The antibody fragment studied here covered a mixed surface on a bacterial DUF1653 domain-containing protein: an N-terminal helix bearing charged and hydrophobic side chains, a strand with a run of glutamates, and a nearby isoleucine and aspartate.

Target sequence: MDELEKRKIELRNHKGKIVRHFKGKDYLILDFAIYTETEEELVIYKALYSNCGVFARPIDMFVSEVDHRKYPQINQKLRFELVESIS

Starting heavy-chain and light-chain variable domains: VH: EVQLVQSGAEVKKPGSSVKVSCKASGGYLYYYAISWVRQAPGQGLEWMGGIILYFGTTNYAQKFQGRVTITADESTSTAYMELSSLRSEDTAVYYCARRYALNSPRYTNTTSWGQGTLVTVSS VL: NFMLTQPHSVSESPGKTVTISCTRSSGSIGDGKIYWYQQRPGSAPTTVIYRNDKRSSGVPDRFSGSIDSSSNSASLTISGLKTEDEADYYCQSSEFLSPEMVFGGGTKLTVL

Backbone model:
């Protein structure tokens, strides 16, 4: 089974949840959109820091792994990981 | 490289129904357009209908509206096409075809074809 | 509703170039993406060109696809023809958001 496709299917269940980028910043997943010019699916997400900007990124990049050749000191596997929050 | 594996050949009487399965072995259906295409002996390719689970859409060619039902089971990665009120003109090879429905740098939009299922309708 | 029209047959000698046309009857050829399928007798179709001009994996670069807005058509071009290229060829249009496949009538390519 394709791991990237599994991650995309699962991510669609995380609307309204918080994810952590591997550089340590947290984001709220707002929604999913199709960019009509490229026909690609985008993740729409909001920074939970600074001015709380809203961003869009192709879902295939969003669910991809950290390039550990470029970032050898990063332990996080995925570029964005769900923040387990409620206790 | 997902293989589409269809159910075996069938011989049917006029007025009956046939249900053909199409399993995407080692793959998913959710992001894909799954189409059913038939080919009568010596004839071209004819689209019957299709489904895209991502969009929640099912479409049928007008010629088959009311006789064809297309469904999918994500848990088994299997799509189905059922054709009712069979006639001798429905004798054909029935293909399933799968194409990624969105654009992606990772997934090519090439069409994968099943091996075909011969349905023979004879009186 | 539109139709895609292909020549019934084309023929050419080994080593030469052939072009198979696919003309859309109404609307714009650019409203959808064009696919080309190769089918040998007794076999399922296989994809040679997807999304207008992209070759499927394993397809030789002597196969190419193109779109011409002025003639409202798509073309499959095969250069350096080989006898193994003899087959039926179908064009097909798909629009975004739709599972519909609109097929041309097919072209029998003979390599003399």
């Amino acid at each position: 089974m394709d791991e990237l496709e599994k991650r995309k299917i699962e991510l669609r269940n995380h609307k309204g949840k918080i994810v952590r980028h591997f550089k340590g910043k947290d984001y709220l997943i707002l929604d999913f959109a199709i960019y009509t010019e490229t026909e690609e699916e985008l993740v729409i997400y909001k920074a939970l820091y600074s001015n709380c900007g809203v961003f869009a990124r192709p879902i295939d990049m969003f669910v991809s792994e950290v390039d550990h050749r470029k970032y050898p000191q990063i332990n996080q596997k995925l570029r964005f990981e769900l923040v387990e929050s409620i206790s | 490289e997902v293989q589409l594996v269809q159910s075996g050949a069938e011989v049917k009487k006029p007025g009956s129904s046939v249900k053909v399965s199409c399993k995407a072995s080692g793959g998913y259906l959710y992001y894909y357009a799954i189409s059913w295409v038939r080919q009568a002996p010596g004839q071209g390719l004819e689209w019957m209908g299709g489904i895209i689970l991502y969009f929640g859409t099912t479409n049928y060619a007008q010629k088959f509206q009311g006789r064809v039902t297309i469904t999918a089971d994500e848990s088994t990665s299997t799509a189905y096409m059922e054709l009712s009120s069979l006639r001798s003109e429905d004798t054909a090879v029935y293909y399933c075809a799968r194409r990624y429905a969105l654009n992606s740098p990772r997934y090519t939009n090439t069409t994968s074809w099943g091996q075909g299922t011969l349905v023979t309708v004879s009186s | 509703n539109f139709m895609l029209t292909q020549p019934h047959s084309v023929s050419e000698s080994p080593g030469k170039t052939v072009t198979i046309s696919c003309t859309r009857s109404s609307g714009s050829i650019g409203d959808g993406k064009i696919y080309w399928y190769q089918q040998r007798p007794g076999s399922a179709p296989t994809t040679v060109i997807y999304r207008n001009d992209k070759r499927s994996s394993g397809v030789p670069d002597r196969f190419s696809g193109s779109i011409d807005s002025s003639s409202n058509s798509a073309s499959l071009t095969i250069s350096g023809l080989k006898t193994e290229d003899e087959a039926d060829y179908y064009c097909q249009s798909s629009e975004f958001l739709s599972p519909e496949m609109v097929f041309g009538g097919g072209t029998k390519l003979t390599v003399l």

All structures and binding effects came from computation, not experiment. Residues are numbered sequentially along each chain, rather than by an antibody scheme. Each design was built on and compared with the current lead, initially the starting antibody.

Swapping heavy-chain Tyr28 to Asn lowered predicted affinity. In CDR-H1, the tyrosine had lain against target Met1, Glu5, Lys6 and Ile9. The new complex could not be modelled reliably, but a small polar side chain probably covered less of this helix.

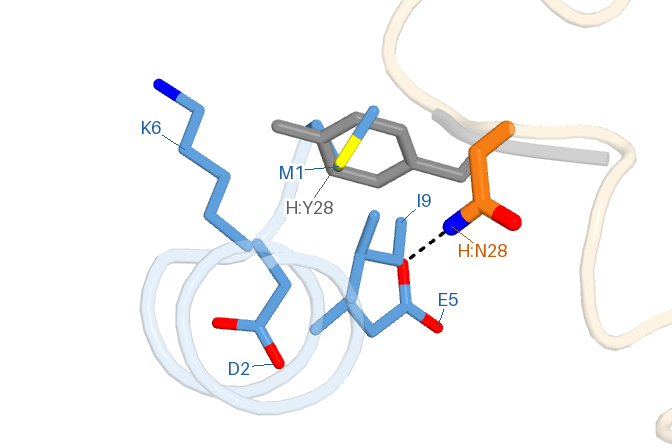
Heavy-chain Tyr28 to Asn, with the old side chain gray, the new one orange, and target Met1, Asp2, Glu5, Lys6 and Ile9 blue. The close-ups each come from a single predicted structure, whose polar contacts are dashed; some don't hold up in repeat predictions, and the text doesn't count them.

A design pairing heavy-chain Tyr28 to Gly with heavy-chain Leu102 to Val ranked lower. The leucine, in CDR-H3, had rested on target Ile34 and Glu41. Both swaps removed packing surface, so either could have been responsible, and the resulting geometry was uncertain.

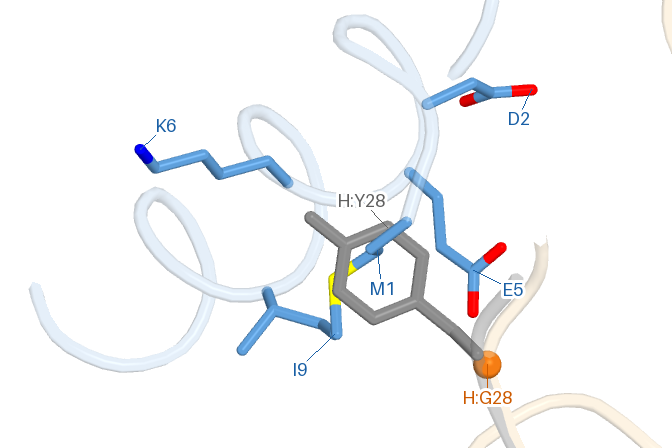
Heavy-chain Tyr28 to Gly beside target Met1, Glu5, Lys6 and Ile9.

Light-chain Arg51 to His, in CDR-L2, left predicted affinity about the same and was not kept. The arginine had formed a salt bridge with target Glu39, whereas histidine made no lasting contact. That bridge apparently contributed little.

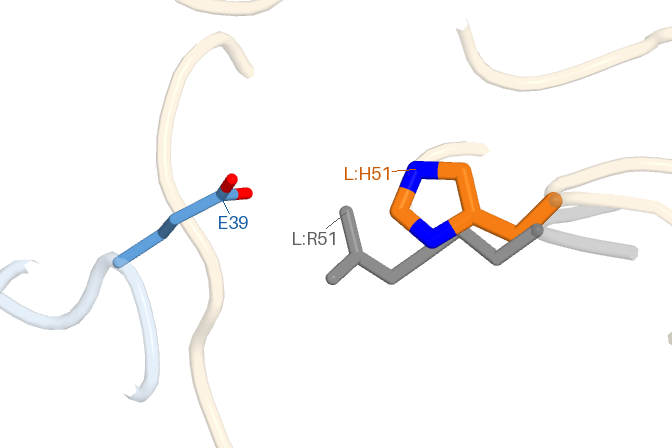
Light-chain Arg51 to His near target Glu39.

With heavy-chain Tyr28 to Phe and Tyr54 to Gly, the antibody was expected to be a much weaker binder. Tyr54, in CDR-H2, had packed against and hydrogen-bonded to target Arg12 and Glu41. Removing its whole side chain seemed the likelier cause, although the swaps were not separated and no dependable structure emerged.

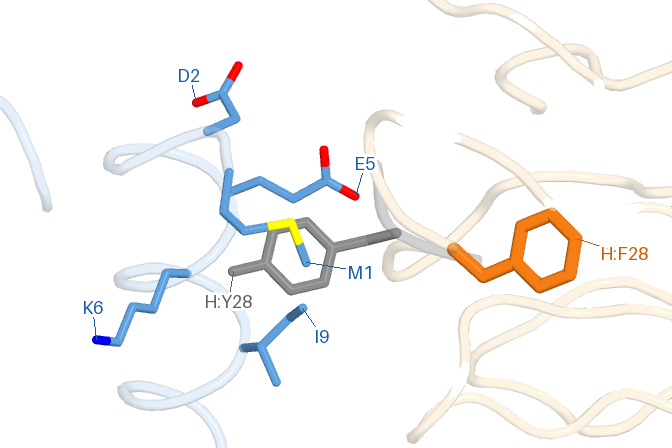
Heavy-chain Tyr28 to Phe, laid onto the current lead's pose, with target Met1, Glu5, Lys6 and Ile9.

Heavy-chain Tyr28 to Glu together with light-chain Phe96 to Lys ranked far lower. The tyrosine had touched target Glu5 and its neighbors, and the CDR-L3 phenylalanine had covered target Ile34 and Glu39. Neither replacement could be placed with confidence, but charged side chains were plausibly poor substitutes for rings lying against isoleucines.

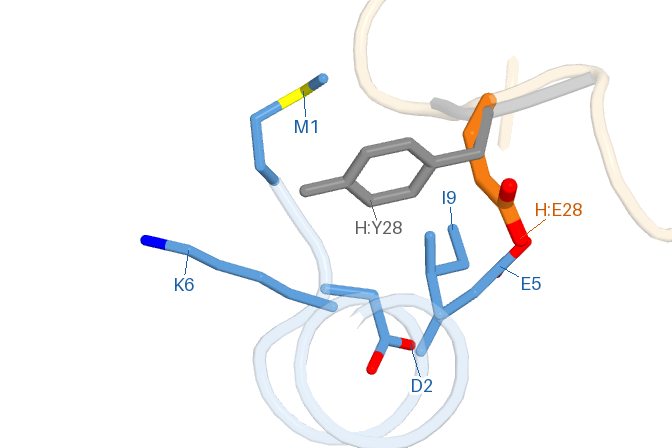
Heavy-chain Tyr28 to Glu, overlaid on the current lead's pose, beside target Met1, Glu5, Lys6 and Ile9.

For heavy-chain Arg106 to Met, in CDR-H3, predicted affinity was much lower. The arginine had packed against target Leu4, something methionine might also have done. With no trustworthy model of the variant, the contacts did not explain the drop.

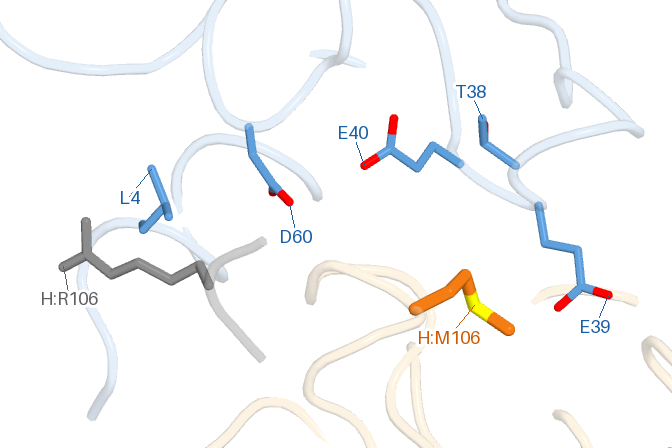
Heavy-chain Arg106 to Met, superimposed on the current lead's pose, with target Leu4, Glu40 and Asp60.

Combining heavy-chain Gly26 to Leu, heavy-chain Tyr100 to Trp and light-chain Phe96 to Tyr gave a design that ranked far lower. The glycine had only grazed target Met1, the tyrosine had hydrogen-bonded to target Lys8, and the phenylalanine had met target Ile34 and Glu39. Every swap added bulk, so crowding was possible, though the structure was too uncertain to show it.

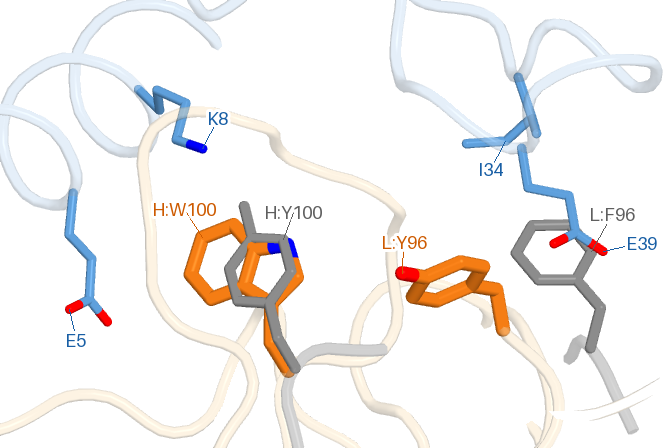
Light-chain Phe96 to Tyr and heavy-chain Tyr100 to Trp among target Glu5, Lys8, Ile34 and Glu39.

Heavy-chain Ser104 to Thr plus Arg106 to Glu was expected to make a weaker binder. The serine's hydrogen bond to target Asp60 or the arginine's packing against target Leu4 may have suffered, but the new arrangement was unresolved. This charge-reversing pair cost less than methionine alone at position 106, which argued against a purely electrostatic explanation.

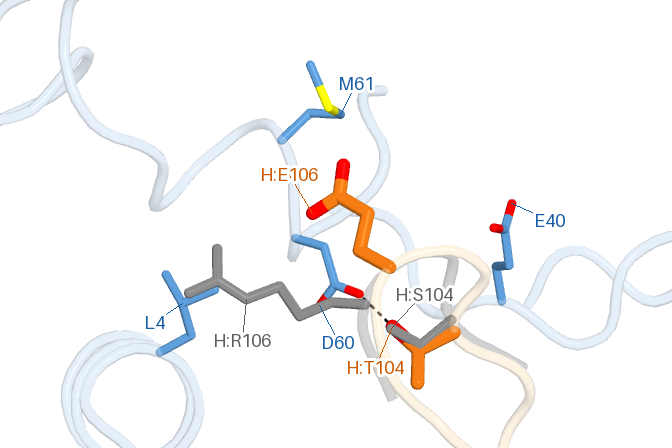
Heavy-chain Arg106 to Glu and Ser104 to Thr with target Leu4, Glu40, Asp60 and Met61.

Changing heavy-chain Asn103 to Pro sharply lowered predicted affinity. This CDR-H3 asparagine had hydrogen-bonded to the backbone of target Thr38 and paired its own backbone with that of target Glu39. Proline, rigid and lacking an amide hydrogen, probably disrupted that pairing, though its placement remained unclear.

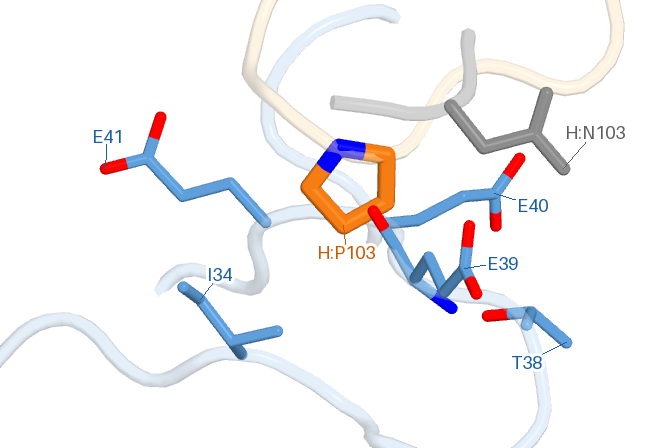
Heavy-chain Asn103 to Pro, laid onto the current lead's pose, alongside target Thr38, Glu39 and Glu40.

Changing heavy-chain Tyr100 to Arg raised predicted affinity. In place of a hydrogen bond to target Lys8, this CDR-H3 position now formed a salt bridge with target Glu5. The attraction apparently outweighed both the like charge of nearby Lys8 and the loss of heavy-chain Tyr32's packing against Glu5. This design became the current lead.

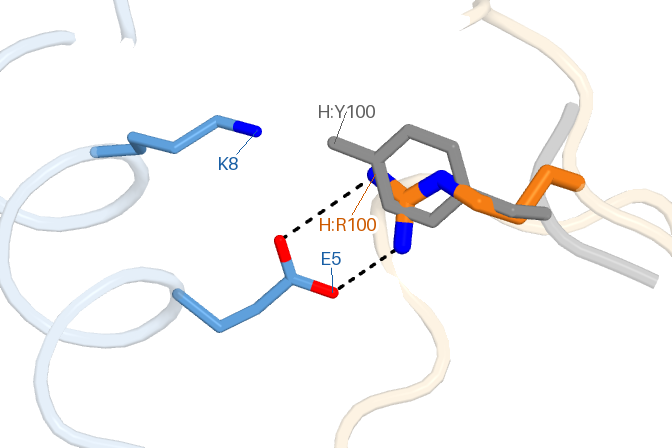
Heavy-chain Tyr100 to Arg with target Glu5 and Lys8.

A design with heavy-chain Tyr30 to Phe and light-chain Phe96 to Leu ranked higher, and both swaps were carried forward. In CDR-H1, Phe30 still lay against target Ile9 and Arg12 but gave up the hydrogen bond to Arg12. Leu96 touched target Glu39 but no longer Ile34. Elsewhere, heavy-chain Asn103 gained contact with target Glu40, and light-chain Arg51 lost its salt bridge. These shifts did not clearly explain the gain, but suggested that the hydroxyl was dispensable.

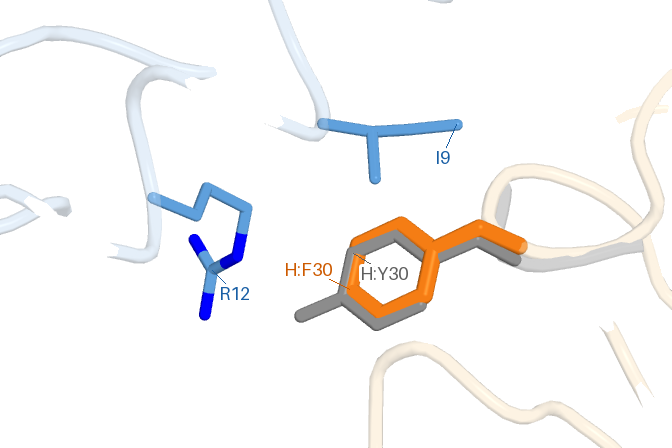
Heavy-chain Tyr30 to Phe beside target Ile9 and Arg12.

Heavy-chain Phe30 to Arg, heavy-chain Phe55 to Asp and light-chain Leu97 to Phe together ranked far lower. Phe30 had covered target Ile9 and Arg12, while Phe55 had rested on target Ile34, which Leu97 only brushed. No reliable complex was obtained, but putting charges on hydrophobic patches, including a positive one near Arg12, was a plausible cause.

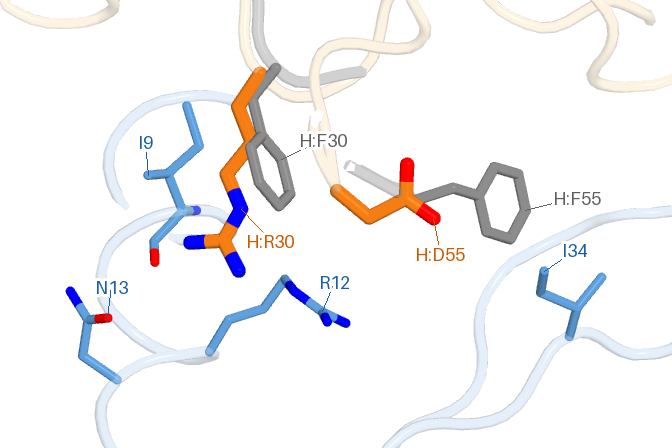
Heavy-chain Phe30 to Arg and Phe55 to Asp, overlaid on the current lead's pose, with target Ile9, Arg12 and Ile34.

After heavy-chain Tyr32 to Ala and Tyr107 to Phe, predicted affinity was much lower. Position 32 lost only a glancing contact with target Glu5. In CDR-H3, Phe107 kept the packing against target Asp2 and Leu4 but not Glu5, and lost the hydrogen bonds to Asp2 and the Glu5 backbone. Heavy-chain Tyr31 gained contact with Glu5, while heavy-chain Asn103 let go of target Glu40. The missing hydroxyl was a likely contributor, although the alanine could not be ruled out.

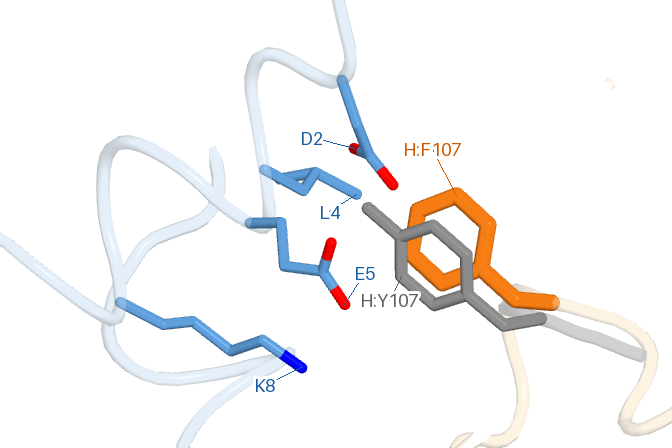
Heavy-chain Tyr107 to Phe among target Asp2, Leu4, Glu5 and Lys8.

With heavy-chain Tyr28 to Phe, heavy-chain Asn109 to Arg and light-chain Glu100 to Tyr, the design was expected to be a stronger binder and became the current lead. Phe28 kept the contacts with target Met1, Glu5, Lys6 and Ile9, losing one with Asp2. Arg109, in CDR-H3, packed against target Glu39 and formed a salt bridge with it, where asparagine had made no stable contact. Light-chain position 100 had no persistent target partner before or after.

Elsewhere in the heavy chain, Arg106 gained a salt bridge with target Asp2, Tyr31 and Tyr54 reached target Glu5 and Ile34 respectively, and Tyr107 left target Leu4. Better charge pairing may have driven the improvement, but no swap was tested alone.

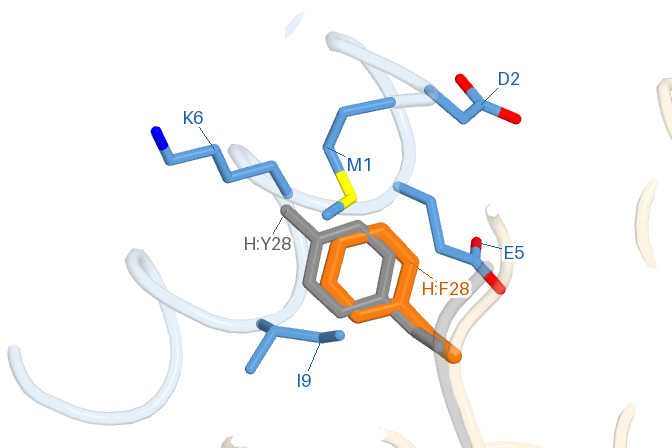
Heavy-chain Tyr28 to Phe beside target Met1, Asp2, Glu5, Lys6 and Ile9.

A design carrying heavy-chain Tyr31 to Asp, heavy-chain Arg106 to Phe and light-chain Arg51 to Lys ranked far lower. Tyr31 had spanned target Glu5, Lys8, Ile9 and Glu41, hydrogen-bonding to Glu41. In the current lead, Arg106 paired with target Asp2, and Arg51 again with target Glu39. The new contacts were uncertain, but an aspartate between glutamates and a forfeited salt bridge could both have hurt.

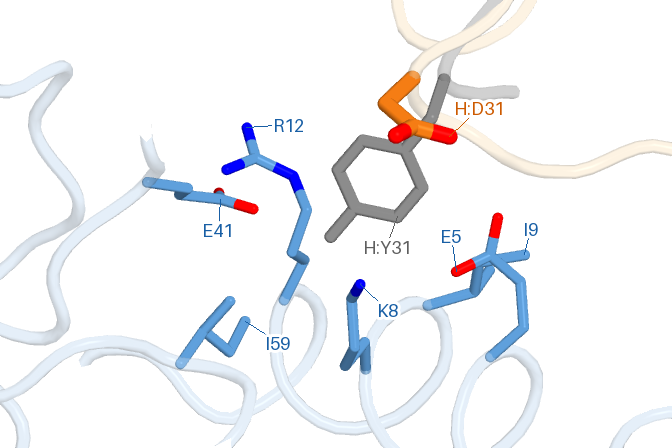
Heavy-chain Tyr31 to Asp, superimposed on the current lead's pose, with target Glu5, Lys8, Ile9 and Glu41.

Heavy-chain Phe30 to Glu gave much lower predicted affinity. The ring had lain against target Ile9 and Arg12. Glutamate might have paired with that arginine, but no convincing arrangement emerged. Since tyrosine and phenylalanine had both been accommodated, aromatic packing probably mattered more here than an opposite charge.

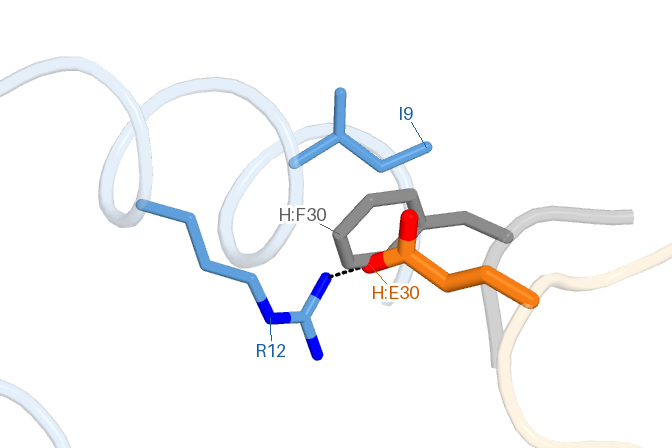
Heavy-chain Phe30 to Glu near target Ile9 and Arg12.

The best design overall carried heavy-chain Tyr28 to Phe, Tyr30 to Phe, Tyr100 to Arg and Asn109 to Arg, with light-chain Phe96 to Leu and Glu100 to Tyr. It ranked far higher than the starting antibody, and its interface was predicted with moderate confidence.

Its sequence: VH: EVQLVQSGAEVKKPGSSVKVSCKASGGFLFYYAISWVRQAPGQGLEWMGGIILYFGTTNYAQKFQGRVTITADESTSTAYMELSSLRSEDTAVYYCARRRALNSPRYTRTTSWGQGTLVTVSS VL: NFMLTQPHSVSESPGKTVTISCTRSSGSIGDGKIYWYQQRPGSAPTTVIYRNDKRSSGVPDRFSGSIDSSSNSASLTISGLKTEDEADYYCQSSELLSPYMVFGGGTKLTVL

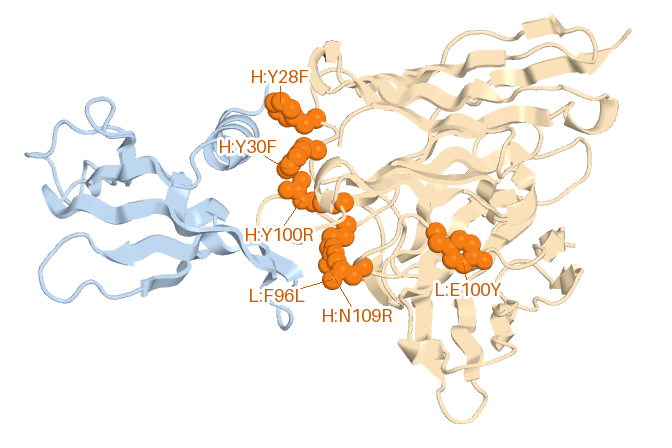
The whole final complex, with the target pale blue, the binder pale orange and side chains that differ from the start as orange spheres.

Against this target, the predictions favored an interface carried mainly by the heavy chain. Its aromatic rings at 28, 30 and 31 covered the target helix, while its Tyr54, Phe55 and Leu102 gathered around target Ile34. Heavy-chain arginines at 100, 106 and 109 met target Glu5, Asp2 and Glu39, although only Arg100 was introduced alone. The favored designs also kept the hydrogen bonds of heavy-chain Tyr31, Tyr54, Asn103, Ser104 and Tyr107. The light chain tolerated histidine at 51 and leucine at 96.

The predictions disfavored small or charged replacements for the contacting rings, proline at heavy-chain 103 and replacement of heavy-chain Arg106, with the firmest evidence coming from single swaps at heavy-chain 28, 30, 103 and 106.